Client: This site mixes exposed aromatic and aliphatic side chains with charges and backbone groups that can hydrogen-bond. How does a 76-residue minibinder cover the greasy parts while satisfying the polar ones? The target is the probable endolytic peptidoglycan transglycosylase RlpA from a Gemmatimonadota bacterium.

Target sequence: METSDGYREEGIASWYGGYFHGRQTSSGDVYDMYLMTAAHKSLPLPTYVRVTHLANGRSVILRVNDRGPFVEDRIIDLSFTAATKLGMADQGTARVEVVALDPPAQDRTP

Starting binder: MSREEIVRMVRGYLINIFGDSKYNELIKEVMSPKQFERMYSDGKRIMKILASGEYSEEDLKFIESFKEEFIKSDDR

Structure prediction before any mutation:
Amino acid sequence: METSDGYREEGIASWYGGYFHGRQTSSGDVYDMYLMTAAHKSLPLPTYVRVTHLANGRSVILRVNDRGPFVEDRIIDLSFTAATKLGMADQGTARVEVVALDPPAQDRTP
Amino acid sequence: MSREEIVRMVRGYLINIFGDSKYNELIKEVMSPKQFERMYSDGKRIMKILASGEYSEEDLKFIESFKEEFIKSDDR
Repeated sequence: METSDGYREEGIASWYGGYFHGRQTSSGDVYDMYLMTAAHKSLPLPTYVRVTHLANGRSVILRVNDRGPFVEDRIIDLSFTAATKLGMADQGTARVEVVALDPPAQDRTP
Repeated sequence: MSREEIVRMVRGYLINIFGDSKYNELIKEVMSPKQFERMYSDGKRIMKILASGEYSEEDLKFIESFKEEFIKSDDR
């Protein structure tokens, strides 16, 4: 599994709705559609990312706390609040840039 | 979006600000210092309102104002 160091990707984002609200994520957190979180296929959990909507220039900071999306044509799934702030909730998808930020306090793994 | 959903959304957003110190630090990458200061100040007031469990009409309008300024909605 790759580290988050230097990660940058462009691709299609979507968001996952209330159907998943209250379910446990891969990190052991509970998905709360109102928090600023995201799912990613391979970034470490947690990783903090900046997601920029390429058409409107809006950016958000998200905590990646889940795995997915498990389809090849999407690179990241956002929480509902994240999608709203990014300006893509109504359309359901948007082309975004995802940039991993410096991780929180370092893992002490050797 | 219903008024109740706006309150839940604002609460969720502010939990990231006040409940996750790393998030609080990193959000300054997408927000000017002046915007952050205003968001943080208004957010503290809202967190007190939410903790009280009693929301006047004035409180609700303040929360809605916060959502429009700091969370916004789709432009198109």

Consultant: Every structure and outcome I describe is a model's prediction, plausible but unverified by experiment. Each design is compared with the incumbent, the best one so far.

Client: Binder Gly12 grazes target Tyr34 and Leu35, while Tyr23 lies against target Met36, Tyr48 and Ile61 and hydrogen-bonds to Ile61's backbone. Does G12S with Y23M improve or worsen binding?

Consultant: It is predicted to worsen it greatly. No reliable binding arrangement emerges, and either substitution could be responsible.

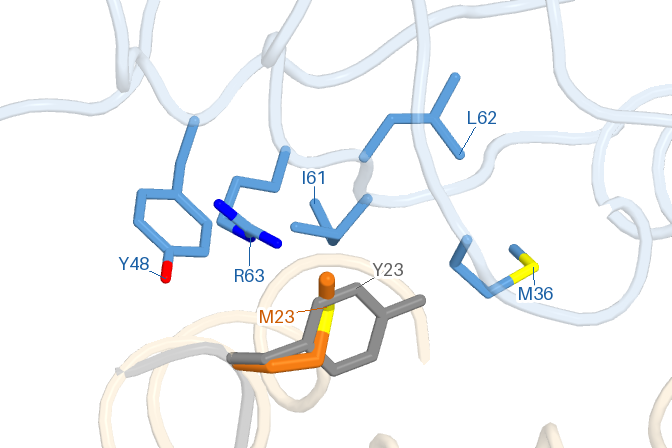
Y23M near target Met36, Tyr48 and Ile61, with the old side chain gray, the new one orange and target residues blue. Dashes in these pictures mark polar contacts in a single prediction; the text follows the consensus of the predictions, so the two can differ.

Client: I need to match the incumbent at least. Does G12K with K67W clear that bar? Binder Lys67 only brushes target Thr84.

Consultant: No, it is predicted to fall far short, with no dependable placement. Lysine may crowd the space glycine leaves, but the tryptophan confounds that reading.

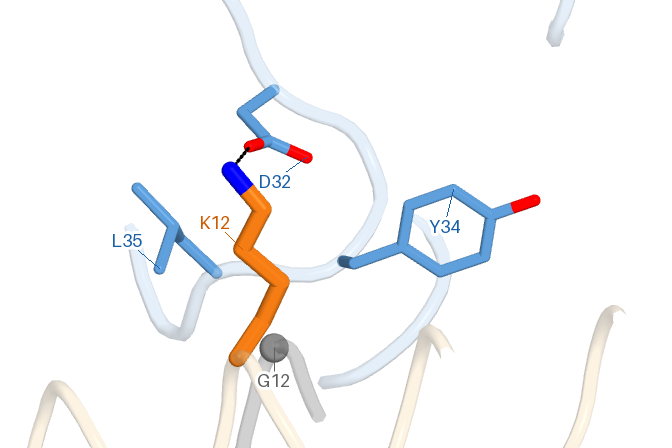
G12K beside target Asp32, Tyr34 and Leu35.

Client: Binder Arg8 rests on target Tyr34. Would R8N disrupt binding?

Consultant: Yes, severely, in the prediction. The binder finds no convincing position. Asparagine is probably too short to lie along the ring as arginine can.

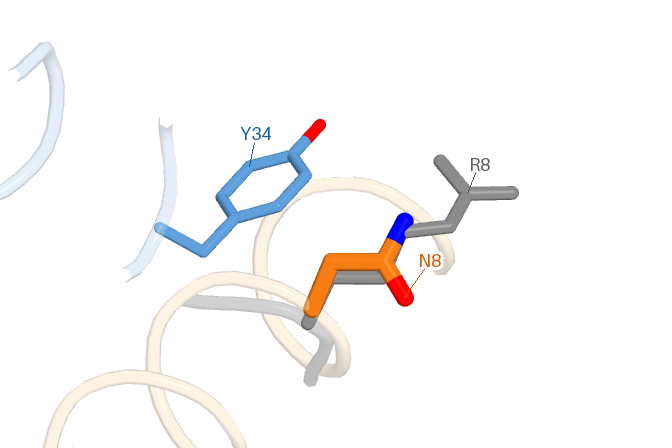
R8N beside target Tyr34.

Client: Is Y23M alone, replacing that ring against target Met36, Tyr48 and Ile61, favourable or unfavourable?

Consultant: Strongly unfavourable, as modelled. Methionine touches target Tyr48, Ile61 and Leu62, but loses Met36 and the backbone hydrogen bond. Binder Glu5 also leaves target Tyr34. Tyrosine seems to suit this spot by offering both a broad ring and a hydroxyl.

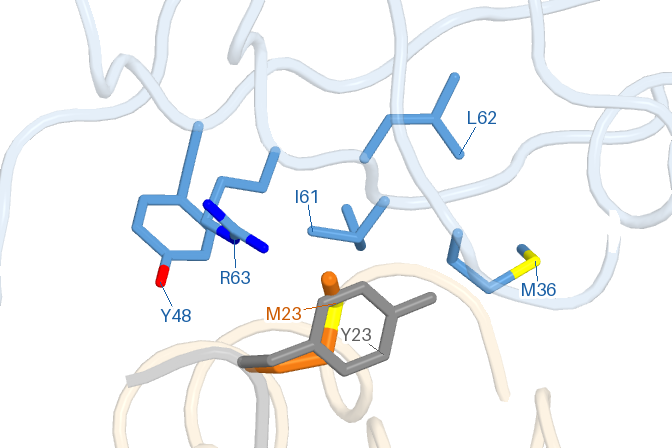
Y23M among target Met36, Tyr48, Ile61 and Leu62.

Client: Binder Asn16, in the first helix, contacts target Met36. Should N16S keep, gain or lose binding?

Consultant: It is likely to gain. Serine keeps the contact and adds a hydrogen bond to Met36's backbone, presumably because its short reach places the hydroxyl well. This design becomes the incumbent.

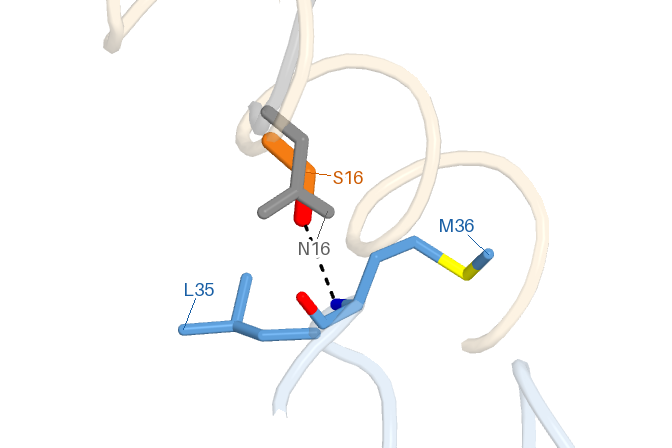
N16S beside target Leu35 and Met36.

Client: Binder Met9 spans target Tyr34, Phe80, Thr81 and Thr84. Does M9I help or hurt?

Consultant: It hurts predicted binding. Isoleucine retains the aromatics but misses both threonines, and binder Met1 leaves Phe80. A shorter, branched chain apparently cannot cover the patch.

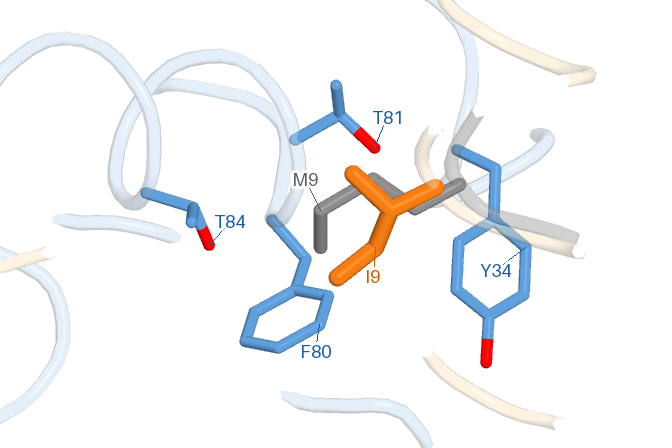
M9I near target Tyr34, Phe80, Thr81 and Thr84.

Client: Binder Glu5 hydrogen-bonds to target Tyr34 and touches both it and Phe80; Lys22 leans on target Tyr48. Does E5I with K22R measure up to the incumbent?

Consultant: No, it is expected to fall short. Arg22 keeps Tyr48 and adds a salt bridge to target Asp102, but Ile5 holds only Phe80, and binder Glu29 loses its bridge to target Arg50. Those losses may outweigh the gain.

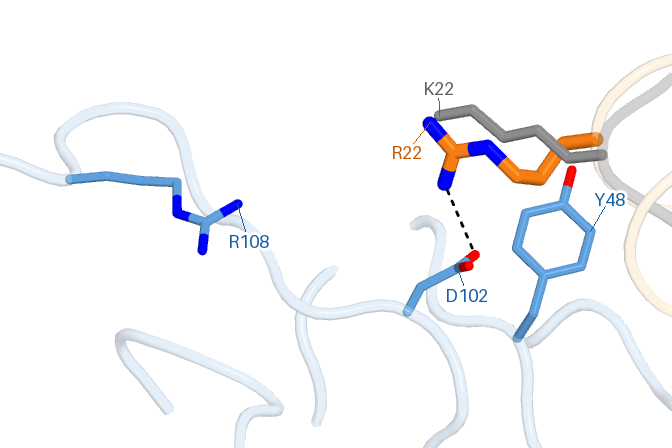
K22R near target Tyr48, Asp102 and Arg108.

Client: Would M9L with I71V disrupt binding? Binder Met9 covers that aromatic and threonine patch, and Ile71 contacts target Thr84 and Lys85.

Consultant: Yes, badly, by prediction. Leu9 reaches only Tyr34 and Thr81, Val71 makes no lasting contact, and the binder shifts. Both shorter chains may contribute.

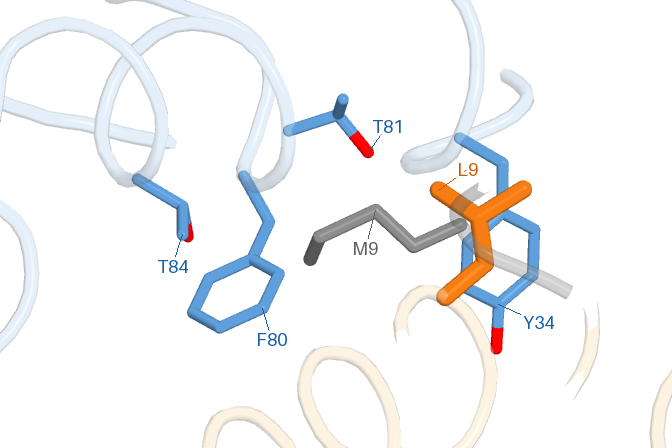
M9L near target Tyr34, Phe80, Thr81 and Thr84.

Client: Binder Arg8 lies on target Tyr34, and Phe70's backbone hydrogen-bonds to target Lys85. State whether R8M with F70D is favourable.

Consultant: The model finds it very unfavourable. Met8 still covers Tyr34 and Asp70 forms a salt bridge with Lys85, but the backbone bond goes, as do binder Glu5's hold on Tyr34 and Glu29's bridge to target Arg50. The blame cannot be divided.

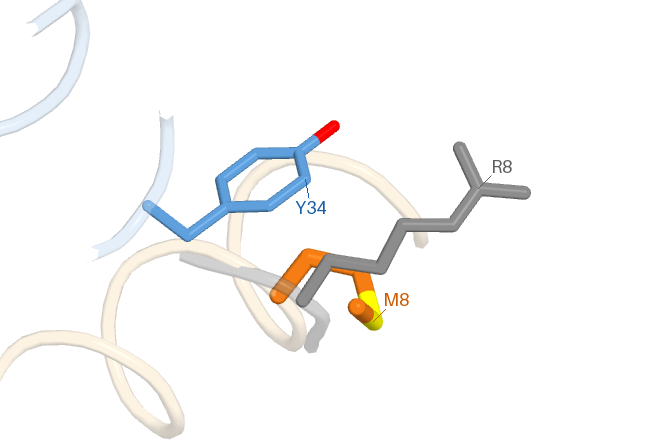
R8M beside target Tyr34.

Client: Binder Asp20, in a loop, touches and hydrogen-bonds to target Tyr48. Is D20W expected to keep, gain or lose binding?

Consultant: It is likely to lose heavily, leaving no trustworthy complex. A bulky indole probably cannot replace a small hydrogen-bond acceptor here.

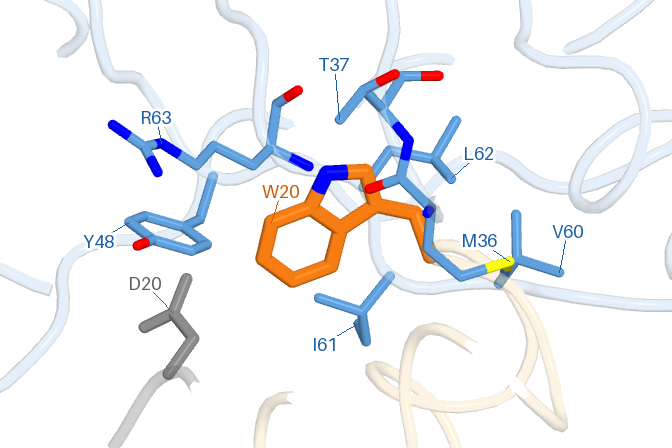
D20W overlaid on the earlier design's pose, near target Met36, Tyr48 and Arg63.

Client: Does G12H with D20Y improve or worsen binding? These binder positions border target Tyr34 and Leu35, and Tyr48, respectively.

Consultant: The prediction is much worse, again without a credible arrangement. That fits both positions having little room for rings, though neither substitution is isolated.

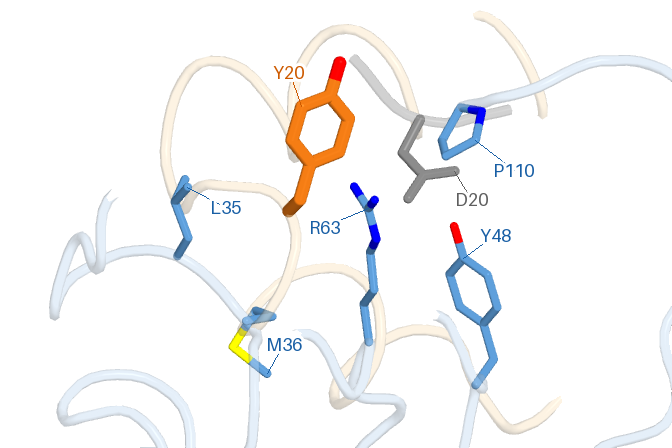
D20Y overlaid on the earlier design's pose, near target Met36, Tyr48 and Arg63.

Client: Binder Glu5 engages target Tyr34 and Phe80, and Leu26 sits against target Tyr48 and Leu101. Does E5S with L26M reach the incumbent's level?

Consultant: No, its predicted binding is weaker. Met26 keeps both partners and adds target Ile61, but Ser5 only skims Tyr34. The lost hydrogen bond is a plausible cause.

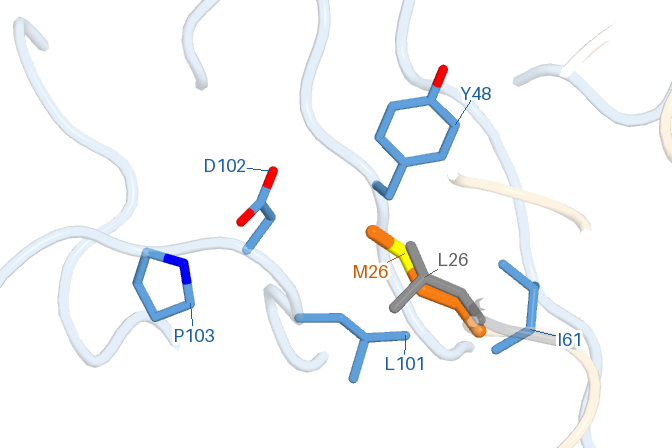
L26M near target Tyr48, Ile61 and Leu101.

Client: Binder Leu60, in the fourth helix, has no persistent target contact. Would L60Y disrupt binding?

Consultant: No, predicted binding looks undisturbed. Tyrosine also stays clear of the target, which probably explains the tie. The incumbent stays.

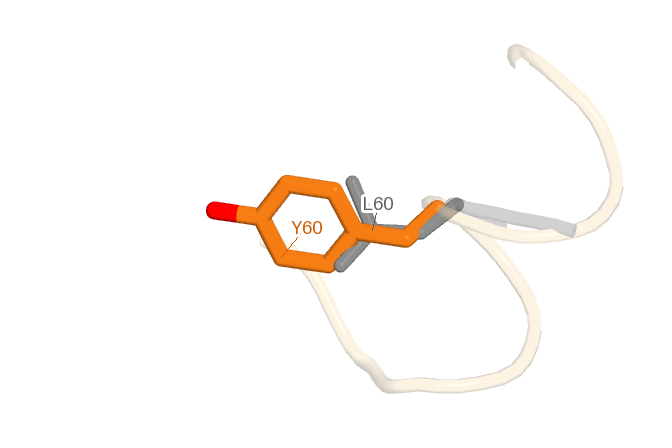
L60Y, with no target residue close enough to draw.

Client: Binder Phe70 bonds to target Lys85 through its backbone, and Asp74, in the tail, just brushes target Arg58. Is F70M with D74N favourable or unfavourable?

Consultant: Favourable, as computed. Met70 keeps the backbone bond, while Asn74 lies against Arg58 and hydrogen-bonds to the backbones of target Gly57 and Ser59. Binder Asp20 gains a salt bridge to target Arg63, though Glu29 loses its own to Arg50. An amide can donate hydrogen bonds where a carboxylate cannot, which may help, but the credit belongs to the pair. Both carry forward in the new incumbent.

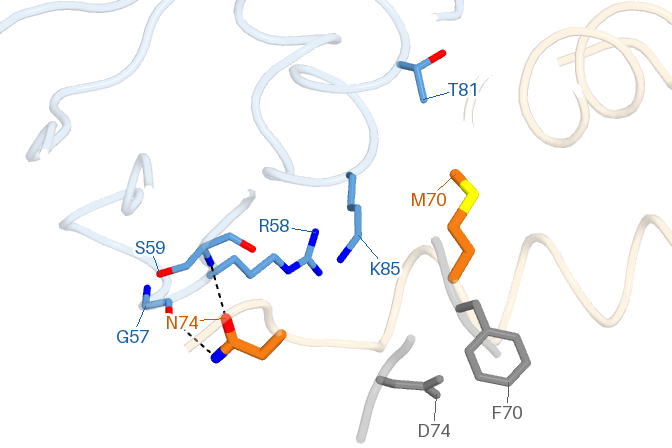
D74N and F70M near target Gly57, Arg58, Ser59 and Lys85, with the old binder overlaid on the new pose.

Client: Binder Asp75 now lies along target Ser59, Val60 and Ile61, hydrogen-bonds with Arg50, Ser59 and Ile61, and forms a salt bridge with Lys85. Should D75G keep, gain or lose binding?

Consultant: It is likely to lose. Glycine makes no stable contact, and binder Ser73 loses its backbone bond to Lys85. Removing the carboxylate and adding flexibility probably loosens the tail.

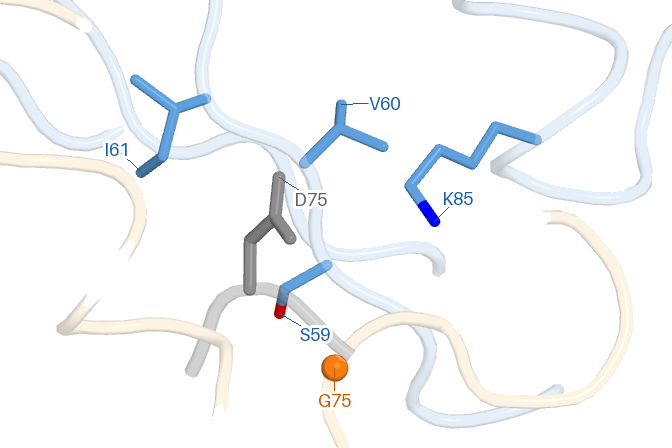
D75G near target Ser59, Val60, Ile61 and Lys85.

Client: Binder Arg76 lightly touches target Arg50, Gly57 and Ser59. Does R76Q improve or worsen binding?

Consultant: It worsens it in the model. Glutamine only grazes Gly57, and some packing elsewhere fades. Such faint local contacts do not explain the decline.

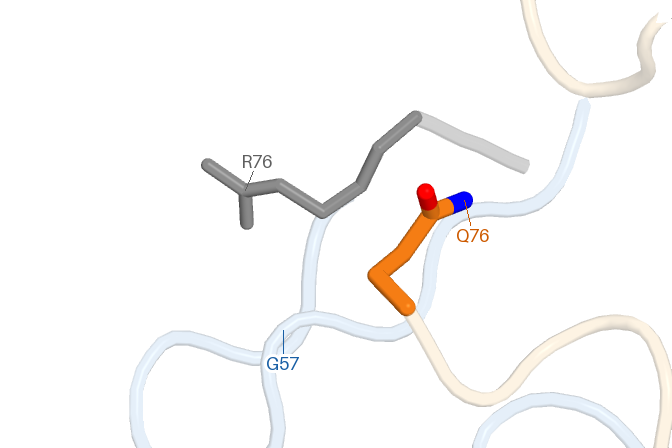
R76Q near target Gly57, with the old binder overlaid on the new pose.

Client: Binder Glu5 hydrogen-bonds to target Tyr34, and Ser73 to target Lys85. Is E5R with S73Q at least as good as the incumbent?

Consultant: No, it is predicted to be far weaker. Arg5 touches only target Phe80, and Gln73 scarcely reaches Lys85. Both positions give up hydrogen bonds, so either could matter.

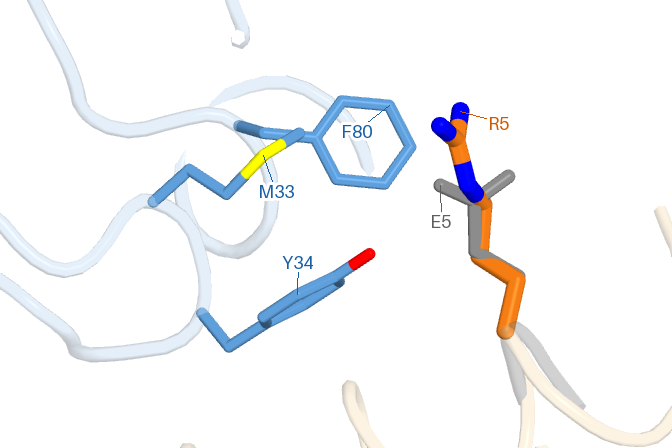
E5R near target Met33, Tyr34 and Phe80.

Client: Binder Ser16 touches target Met36 and bonds to its backbone. Would S16N disrupt binding?

Consultant: Yes, a large loss is predicted. Asparagine keeps the contact without the hydrogen bond, and binder Glu5 and Asp20 lose their respective links to target Tyr34 and Arg63. The reversal suggests that serine helps seat the wider interface.

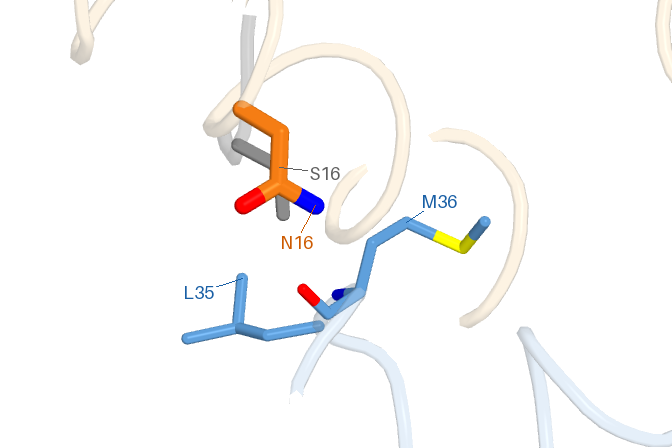
S16N beside target Leu35 and Met36.

Client: Which design is best overall?

Consultant: The one carrying N16S, F70M and D74N. Its predicted binding is far better than the starting binder's, and its interface is modelled with confidence.

Its sequence: MSREEIVRMVRGYLISIFGDSKYNELIKEVMSPKQFERMYSDGKRIMKILASGEYSEEDLKFIESFKEEMIKSNDR

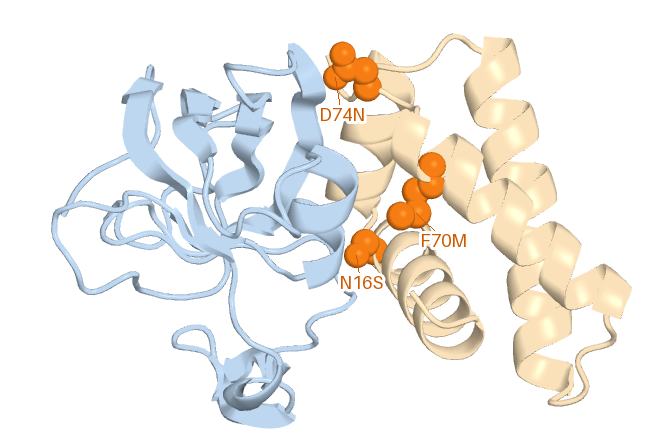
The final complex, with the target pale blue, the binder pale orange and side chains that differ from the start as orange spheres.

Client: What does this target want from a binder?

Consultant: Along the binder's first helix, the predictions favor a long Arg8 on target Tyr34, an unbranched Met9 across Phe80, Thr81 and Thr84, and a small Ser16 bonding to Met36's backbone. Glu5 and Gly12 look worth keeping, although they only change alongside other positions.

In the middle, they favor binder Asp20 between target Tyr48 and Arg63, and Tyr23 for both packing and its bond to target Ile61's backbone. Near the tail, they favor Met70 with Asn74, Asp75 against the target strand from Ser59 to Ile61, and a retained Arg76.

They disfavor bulky rings at binder position 20, shorter chains at 8 and 9, and giving up hydrogen bonds to the target's backbone. A new salt bridge or hydrophobic contact is no assurance of better predicted binding when existing links are lost with it.